Scientist: The target is an acyl-CoA thioesterase from Micrococcus.

Target sequence: MSAQAFECTIPVRWSDQDANGHVNNARVVTLLEELRIAAYLDWLDSTPDAGLPRVVRSLSVDFRRPVHHRRALTGRLWISRIGTSSFVVEHLLLQDGAPAVAAEATVVQLEPDHSRARPLEAELRGILEAAHRPGITAAAAAEDETAPTA

Starting minibinder: SALANIEKILKKNKPEVTIKIMMRRAKSAVRHGDENRLFALLYMKEAAKKLPKEFHGDIRKTLEEFVRQLREKLGELSPEVEKMIKEVEEALQ

Predicted complex (target, then binder):
């Protein structure tokens, strides 16, 4: 039995497409953010702005295949690393049973005034621990067609 | 592994926090597949084994609501899920 990963269907709006019917790369970044928000709502019953601020310190995105409008898009999300004040979110977007986008975001917990990092709250840390797959990145999972289960 | 993650949560947190995390995971798991449901049940079982008995009421309520919601949503549950439900119930006795 593997650690819990979040999964959902991601709505791709008609306005997300470019002239070729593919989702614009900049819009993919927005879809990744929406995936994180959906996971937080599912796990915590709250939006990020209802609690202490969290910011994306860095984001790495591997655009493996174009994301097509009018086809189901599945988002999968787990945690690969948990630090004192930060954690790393792995994102996998799948379409037609194949990885289209693999992404990794380092998220930092901040003080309410955004002045500095602060330790993760115990409840948040525990939620992240339940979804923690140590060292398993979305890029590696995309190379392994069996999807992350461990 | 799922057990390793659960053990870490139980070890690092006060029982009240552990119960909050358990309740959240159970609520989430209803909306997802059996892998998540089995994780939530394993969490309840480990909590029942390791937390003081004064928290067993909270665990039992969580299990009852979880099972009620799953049966309402799915009707018949898989054998693996049914087996784990019984294991949680046994741990609460």
């Amino acid at each position: 039995m593997s650690a819990q990963a979040f999964e959902c269907t991601i709505p791709v709006r008609w306005s997300d497409q470019d002239a070729n019917g593919h989702v614009n790369n900049a819009r993919v970044v927005t879809l990744l953010e929406e995936l994180r928000i959906a996971a937080y709502l599912d796990w915590l019953d709250s939006t990020p702005d209802a609690g202490l601020p969290r910011v994306v310190r860095s984001l790495s995105v591997d655009f493996r295949r174009p994301v097509h409008h009018r086809r189901a898009l599945t988002g999968r999300l787990w945690i690969s690393r948990i630090g004192t004040s930060s954690f790393v979110v792995e994102h996998l977007l799948l379409q037609d049973g194949a990885p289209a986008v693999a992404a990794e975001a380092t998220v930092v917990q901040l003080e309410p005034d955004h002045s500095r990092a602060r330790p993760l709250e115990a409840e948040l840390r525990g939620i992240l621990e339940a979804a923690h797959r140590p060292g398993i990145t979305a890029a590696a999972a995309a190379e392994d067609e069996t999807a992350p289960t461990a | 592994s799922a057990l390793a993650n659960i053990e870490k949560i139980l070890k690092k947190n006060k029982p009240e926090v552990t119960i909050k995390i358990m309740m959240r995971r159970a609520k989430s798991a209803v909306r997802h597949g059996d892998e998540n449901r089995l994780f939530a049940l394993l969490y309840m079982k480990e909590a029942a084994k390791k937390l003081p008995k004064e928290f067993h009421g909270d665990i039992r309520k969580t299990l009852e609501e979880f099972v009620r919601q799953l049966r309402e949503k799915l009707g018949e549950l898989s054998p693996e899920v049914e087996k784990m439900i019984k294991e949680v119930e046994e741990a609460l006795q």

Colleague: All structures and outcomes here are computed predictions, not measurements.

Scientist: Would a candidate with Ala2Leu and Val17Thr bind better or worse than the starting design, our template?

Colleague: Far worse, in the prediction. Binder Ala2 makes a backbone hydrogen bond with target Met1, and binder Val17 rests against target Ala122. Threonine makes that nonpolar contact more polar, but the candidate has no reliable placement, and either substitution could be responsible.

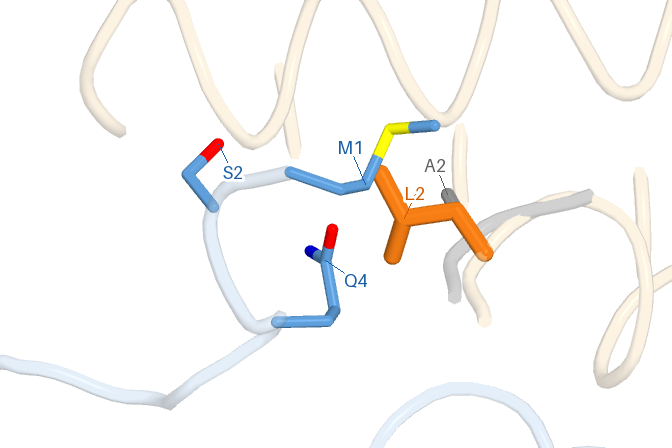
Ala2Leu beside target Met1, Ser2 and Gln4, with the old side chain gray, the new one orange and target residues blue. In every panel, a dashed line is a polar contact in that particular model; the text goes by what most predictions agree on, which may be fewer bonds.

Scientist: How would you label Ala2Pro, Asn5Leu, Asn13His and Phe39Val together?

Colleague: Predicted to be strongly detrimental, with no dependable binding mode. Binder Asn5 hydrogen-bonds to the backbone of target Glu129 and His132, which leucine's side chain cannot do. Valine also offers less surface than binder Phe39, which lies against target Gln4 and Ala130.

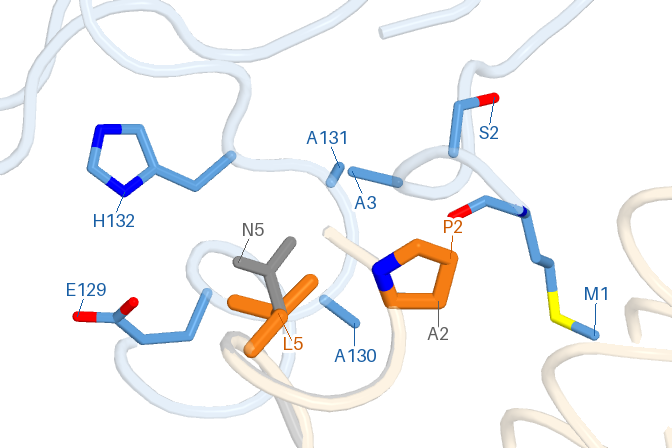
Asn5Leu and Ala2Pro overlaid on the template's pose, near target Met1, Glu129 and His132.

Scientist: Is binding better after Arg25Tyr and Phe39Leu?

Colleague: No, the prediction is much worse, and the docking is uncertain. Binder Arg25, in helix 2, hydrogen-bonds to target Gln4 and touches Trp43, Ile127 and Ala130. Binder Phe39 shares Gln4 and Ala130, so both substitutions may disturb one patch.

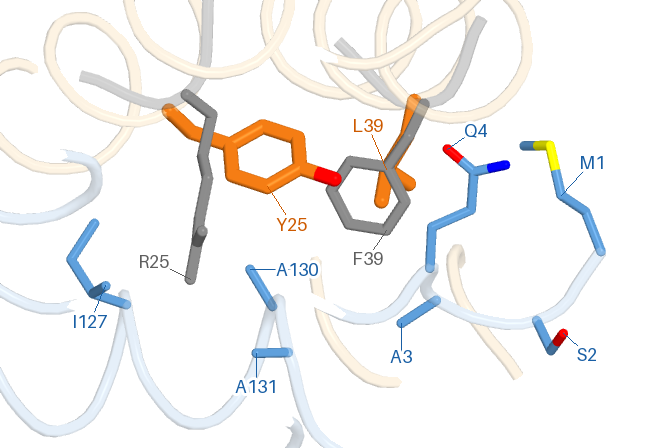
Arg25Tyr and Phe39Leu near target Gln4, Ile127 and Ala130.

Scientist: Are Val17Trp and Arg24Met favourable or unfavourable?

Colleague: Very unfavourable in the model, which finds no convincing complex. Binder Arg24 forms salt bridges with target Asp45 and Glu123 and hydrogen-bonds to the Leu44 backbone. Uncharged methionine cannot replace that network, and tryptophan may crowd target Ala122.

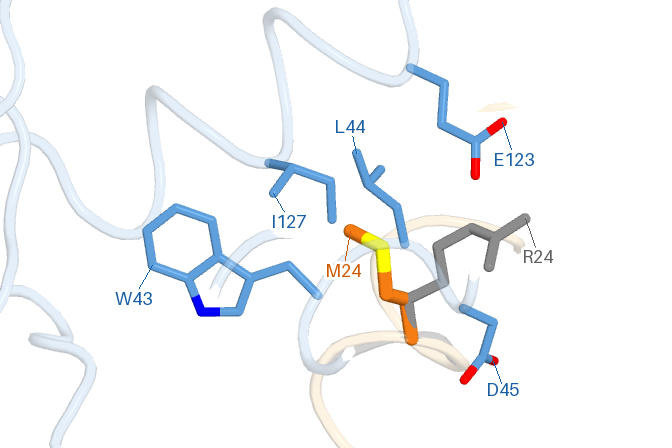
Arg24Met overlaid on the template's pose, near target Leu44, Asp45 and Glu123.

Scientist: Do Asn13Gln, Arg25Leu, Gly33Pro and Glu35Asp make it better or worse?

Colleague: Predicted binding is far worse, with no trustworthy arrangement. Leucine cannot keep binder Arg25's hydrogen bond, aspartate shortens binder Glu35's reach toward target Ser2, and proline constrains a binder loop. Their effects cannot be separated.

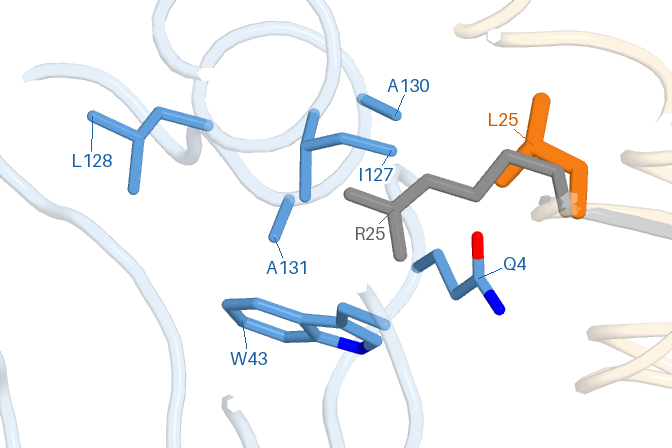
Arg25Leu overlaid on the template's pose, near target Gln4, Trp43 and Ala130.

Scientist: What label does Leu42Ala get?

Colleague: Neutral, as predicted, so the template stays. Binder Leu42, in helix 3, has no consistent target contact. Alanine touches target Met1, but that brings no evident benefit.

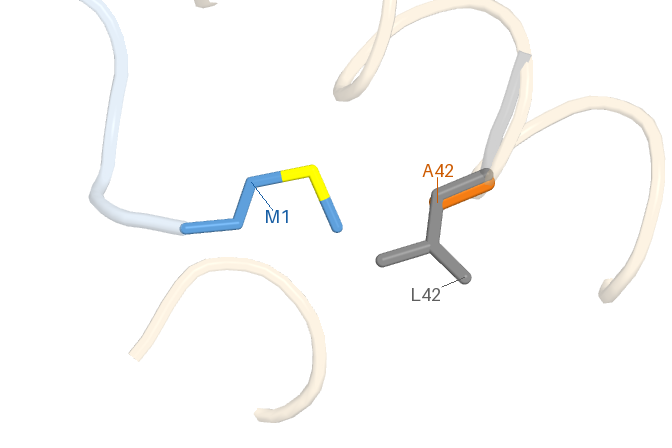
Leu42Ala beside target Met1.

Scientist: Does binding improve with Lys8Ala and Leu42Ile?

Colleague: No, it is modelled as far worse, without a credible pose. Alanine removes the salt bridge from binder Lys8, in helix 1, to target Glu129. That is a plausible cause, though β-branched isoleucine could also unsettle helix 3.

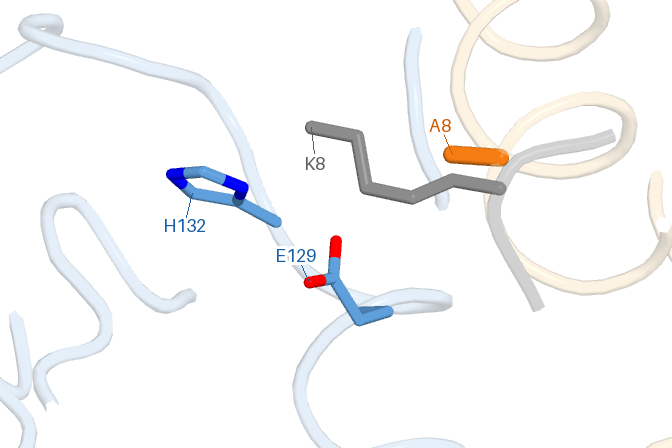
Lys8Ala near target Glu129 and His132.

Scientist: Is Arg25Pro favourable?

Colleague: It is predicted to be strongly unfavourable, and the binder cannot be placed reliably. Proline gives up arginine's reach and lacks the backbone NH a helix needs, so it probably distorts helix 2 where it meets the target.

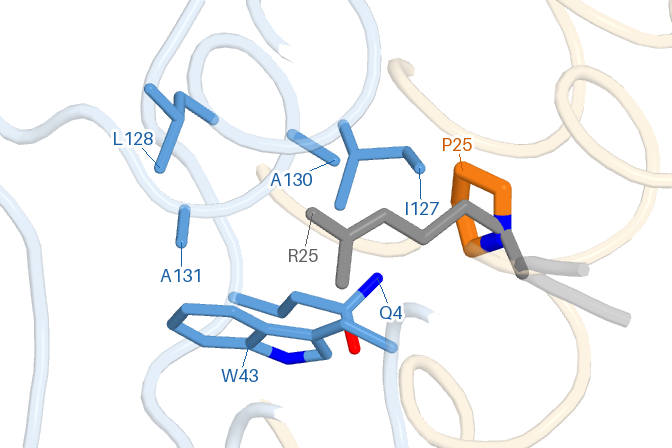
Arg25Pro near target Gln4, Trp43 and Ile127.

Scientist: Would Ile21Val bind better or worse?

Colleague: Better, by prediction, and it becomes the template. Binder Ile21 sits against target Glu123 and Gly126, while valine meets Gly126 and Ile127. Glycine leaves a shallow spot on the target helix, and the smaller side chain may fit it more comfortably.

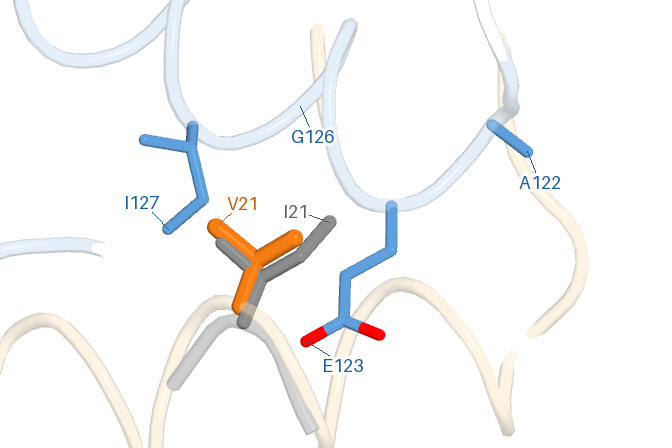
Ile21Val beside target Glu123, Gly126 and Ile127.

Scientist: How do you classify Ile9Val, Lys20Thr, Arg25Met and Leu42Thr?

Colleague: Highly detrimental in the model, leaving the interface unresolved. In this template, binder Ile9 touches target Glu129 and Ala130, binder Lys20 touches target Glu123, and binder Arg25 and Leu42 touch target Ala130 and Met1, respectively. Shortening all these side chains may remove too much packing.

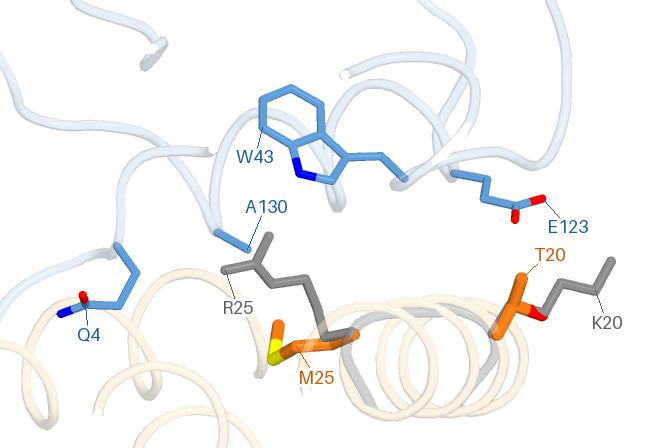
Arg25Met and Lys20Thr overlaid on the template's pose, near target Glu123 and Ala130.

Scientist: Is binding better after Lys27Arg and Phe39Trp?

Colleague: No, it is predicted to be worse. Binder Lys27's salt bridge with target Asp45 dwindles to a glancing contact. Tryptophan adds target Gln4 to phenylalanine's Ala3 and Ala130, and binder Arg25 regains target Gln4 and Trp43, although binder Val21 loses target Ile127. The added contacts apparently don't compensate.

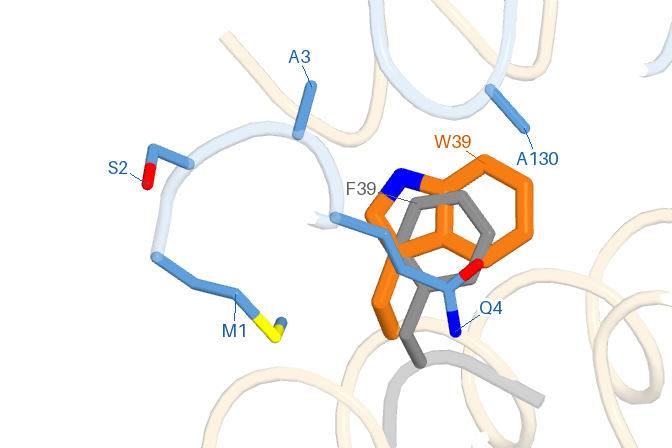
Phe39Trp near target Ala3, Gln4 and Ala130.

Scientist: Are Arg25Ile and Lys61Glu favourable or unfavourable?

Colleague: Strongly favourable in the prediction, and both join the template. Binder Arg25 touches only target Ala130, whereas isoleucine also meets Gln4. Binder Asn36 gains a hydrogen bond to the target Ala5 backbone, and binder Val21 trades target Ile127 for Glu123. A compact hydrophobe may suit this patch, but binder position 61, though it makes no steady contact, could contribute too.

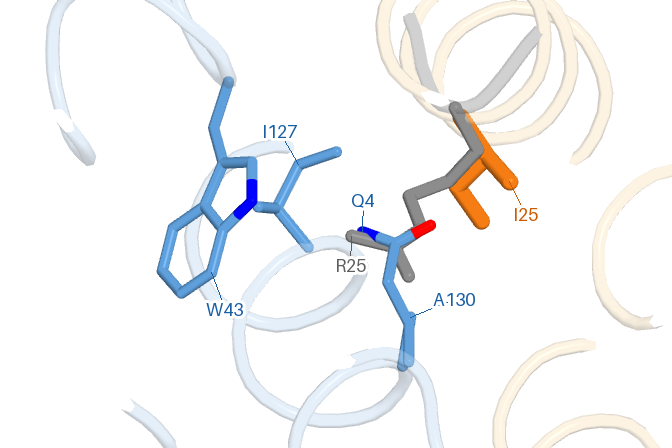
Arg25Ile near target Gln4, Ile127 and Ala130.

Scientist: Better or worse with Lys12Glu, Thr18Ile, Met23Gln and Asp34Asn?

Colleague: Predicted to be better, so all are carried forward. None of these binder positions consistently touches the target before or after, so contacts don't explain the gain.

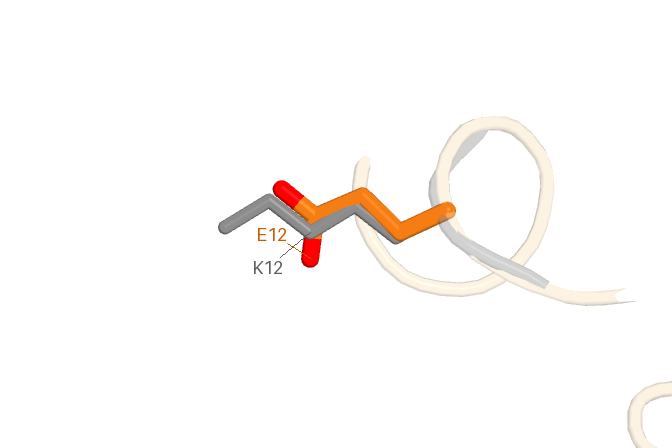
Lys12Glu, with no target residue close enough to draw.

Scientist: Which label fits Leu38Trp?

Colleague: Neutral in the model, and it isn't kept. Binder Leu38 touches target Met1. With tryptophan, that contact disappears, as does binder Leu42's, suggesting that side-chain packing against this chain end matters little.

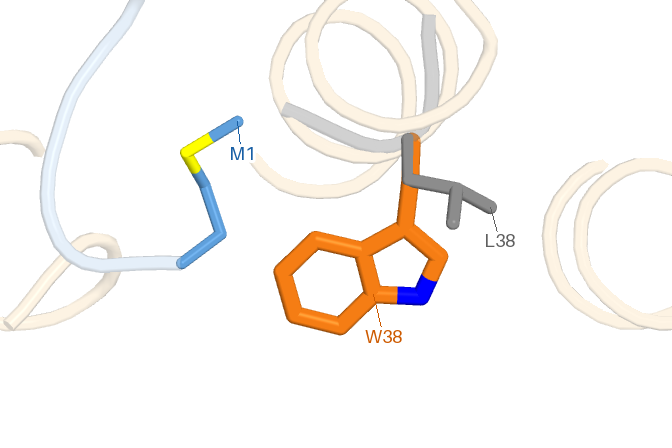
Leu38Trp near target Met1.

Scientist: Do Val17His and Phe39Asn improve binding?

Colleague: No, the computed result is far worse. Binder position 17 loses target Ala122, and position 39 loses target Ala3, Gln4 and Ala130. The binder's Lys8 salt bridge and Val21's contact with target Glu123 also go. Polar side chains seem poorly matched to these alanine surfaces.

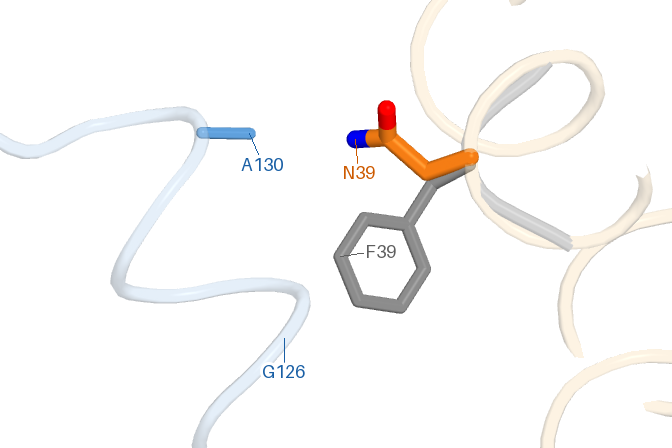
Phe39Asn near target Gly126 and Ala130, with the old binder overlaid on the new pose.

Scientist: Is Ile25Pro with Asn36His favourable?

Colleague: Very unfavourable, the model says. Binder His36 keeps the hydrogen bond to target Ala5 and adds one to Gln4. However, binder Pro25 loses target Ala130, and binder Arg24 loses its bond to the target Leu44 backbone. Proline is the likelier cause, given its earlier result alone.

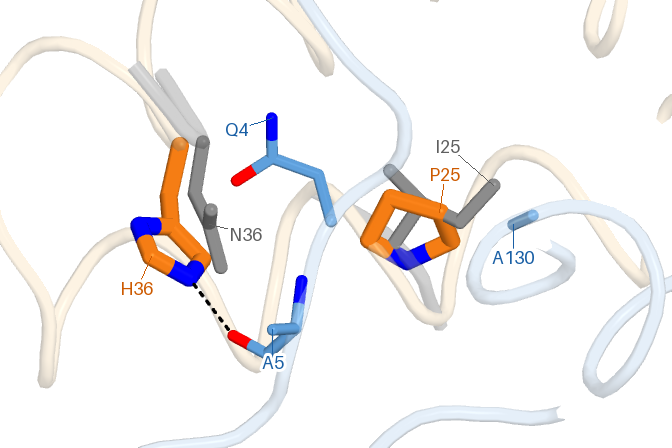
Asn36His and Ile25Pro near target Gln4, Ala5 and Ala130.

Scientist: Would Lys20Arg with Ile25Leu bind better or worse?

Colleague: Neither; predicted binding is about the same, and the template stays. Binder Arg20 adds a salt bridge with target Glu123, and binder Leu25 touches target Ile127 as well as Ala130, but binder Lys8 loses its salt bridge. These effects may cancel. Leucine can evidently fit here, so the earlier loss involving Arg25Leu may reflect its companion substitutions or that template.

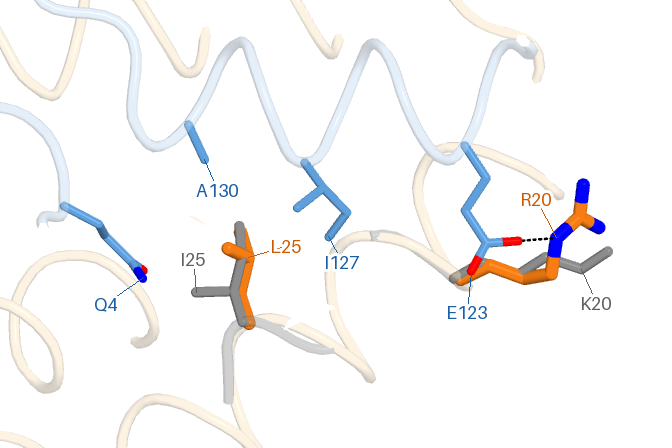
Ile25Leu and Lys20Arg near target Glu123, Ile127 and Ala130.

Scientist: What is the label for Ala2Tyr, Lys8Ala, Ser28His and Asn36Tyr?

Colleague: Strongly detrimental, by prediction, with no well-defined complex. Alanine removes binder Lys8's charge, while bulky rings replace binder Ser28, which hydrogen-bonds to target Asp42, and binder Asn36, which bonds to target Ala5. Tyrosine might also crowd target Met1.

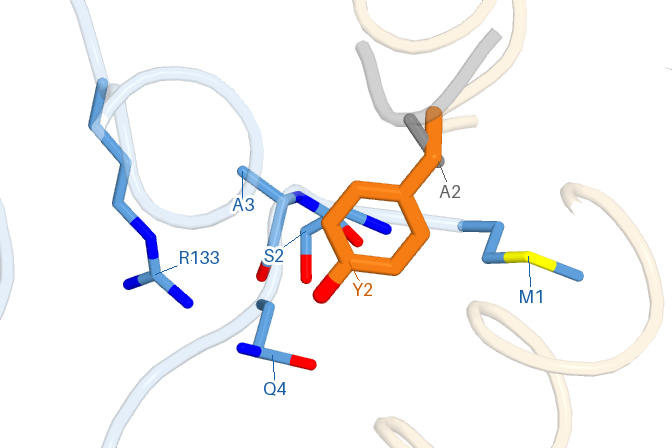
Ala2Tyr overlaid on the template's pose, near target Met1, Ser2 and Gln4.

Scientist: Which design is best overall?

Colleague: The template carrying Lys12Glu, Thr18Ile, Ile21Val, Met23Gln, Arg25Ile, Asp34Asn and Lys61Glu. It is predicted to bind far better than the starting design, with a confidently modelled interface.

Final sequence: SALANIEKILKENKPEVIIKVMQRIAKSAVRHGNENRLFALLYMKEAAKKLPKEFHGDIRETLEEFVRQLREKLGELSPEVEKMIKEVEEALQ

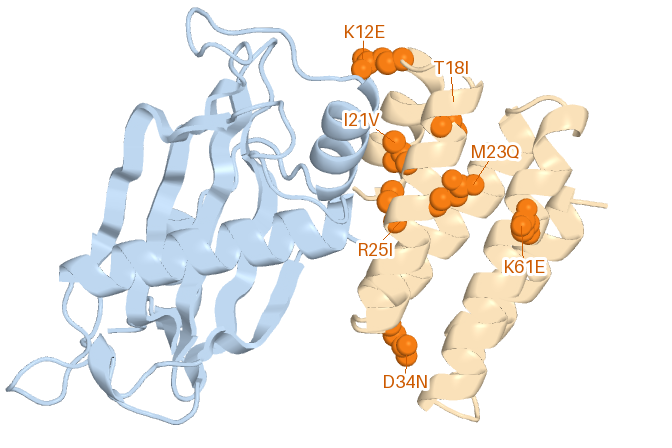
The final complex, with the target pale blue, the binder pale orange and side chains that differ from the start as orange spheres.

Scientist: What does this target want from a binder?

Colleague: The predictions favour nonpolar side chains along the target helix from Ala122 to Ala130: binder Ile9, Val17 and Val21, isoleucine or leucine at 25, and Phe39 spanning to target Ala3 and Gln4.

Around these, they favour positive charges facing the target's acids: binder Arg24 with Asp45 and Glu123, Lys27 with Asp45, Arg31 with Asp42, and Lys8 with Glu129. Binder Ser28 and His32 hydrogen-bond to target Asp42, while binder Asn5 and Asn36 bond to the target backbone.

They argue against proline at binder position 25 and, less firmly, against polar replacements at 17 and 39 or removing the charges at 8 and 24. Most of those substitutions come in groups, so their individual roles remain inferences.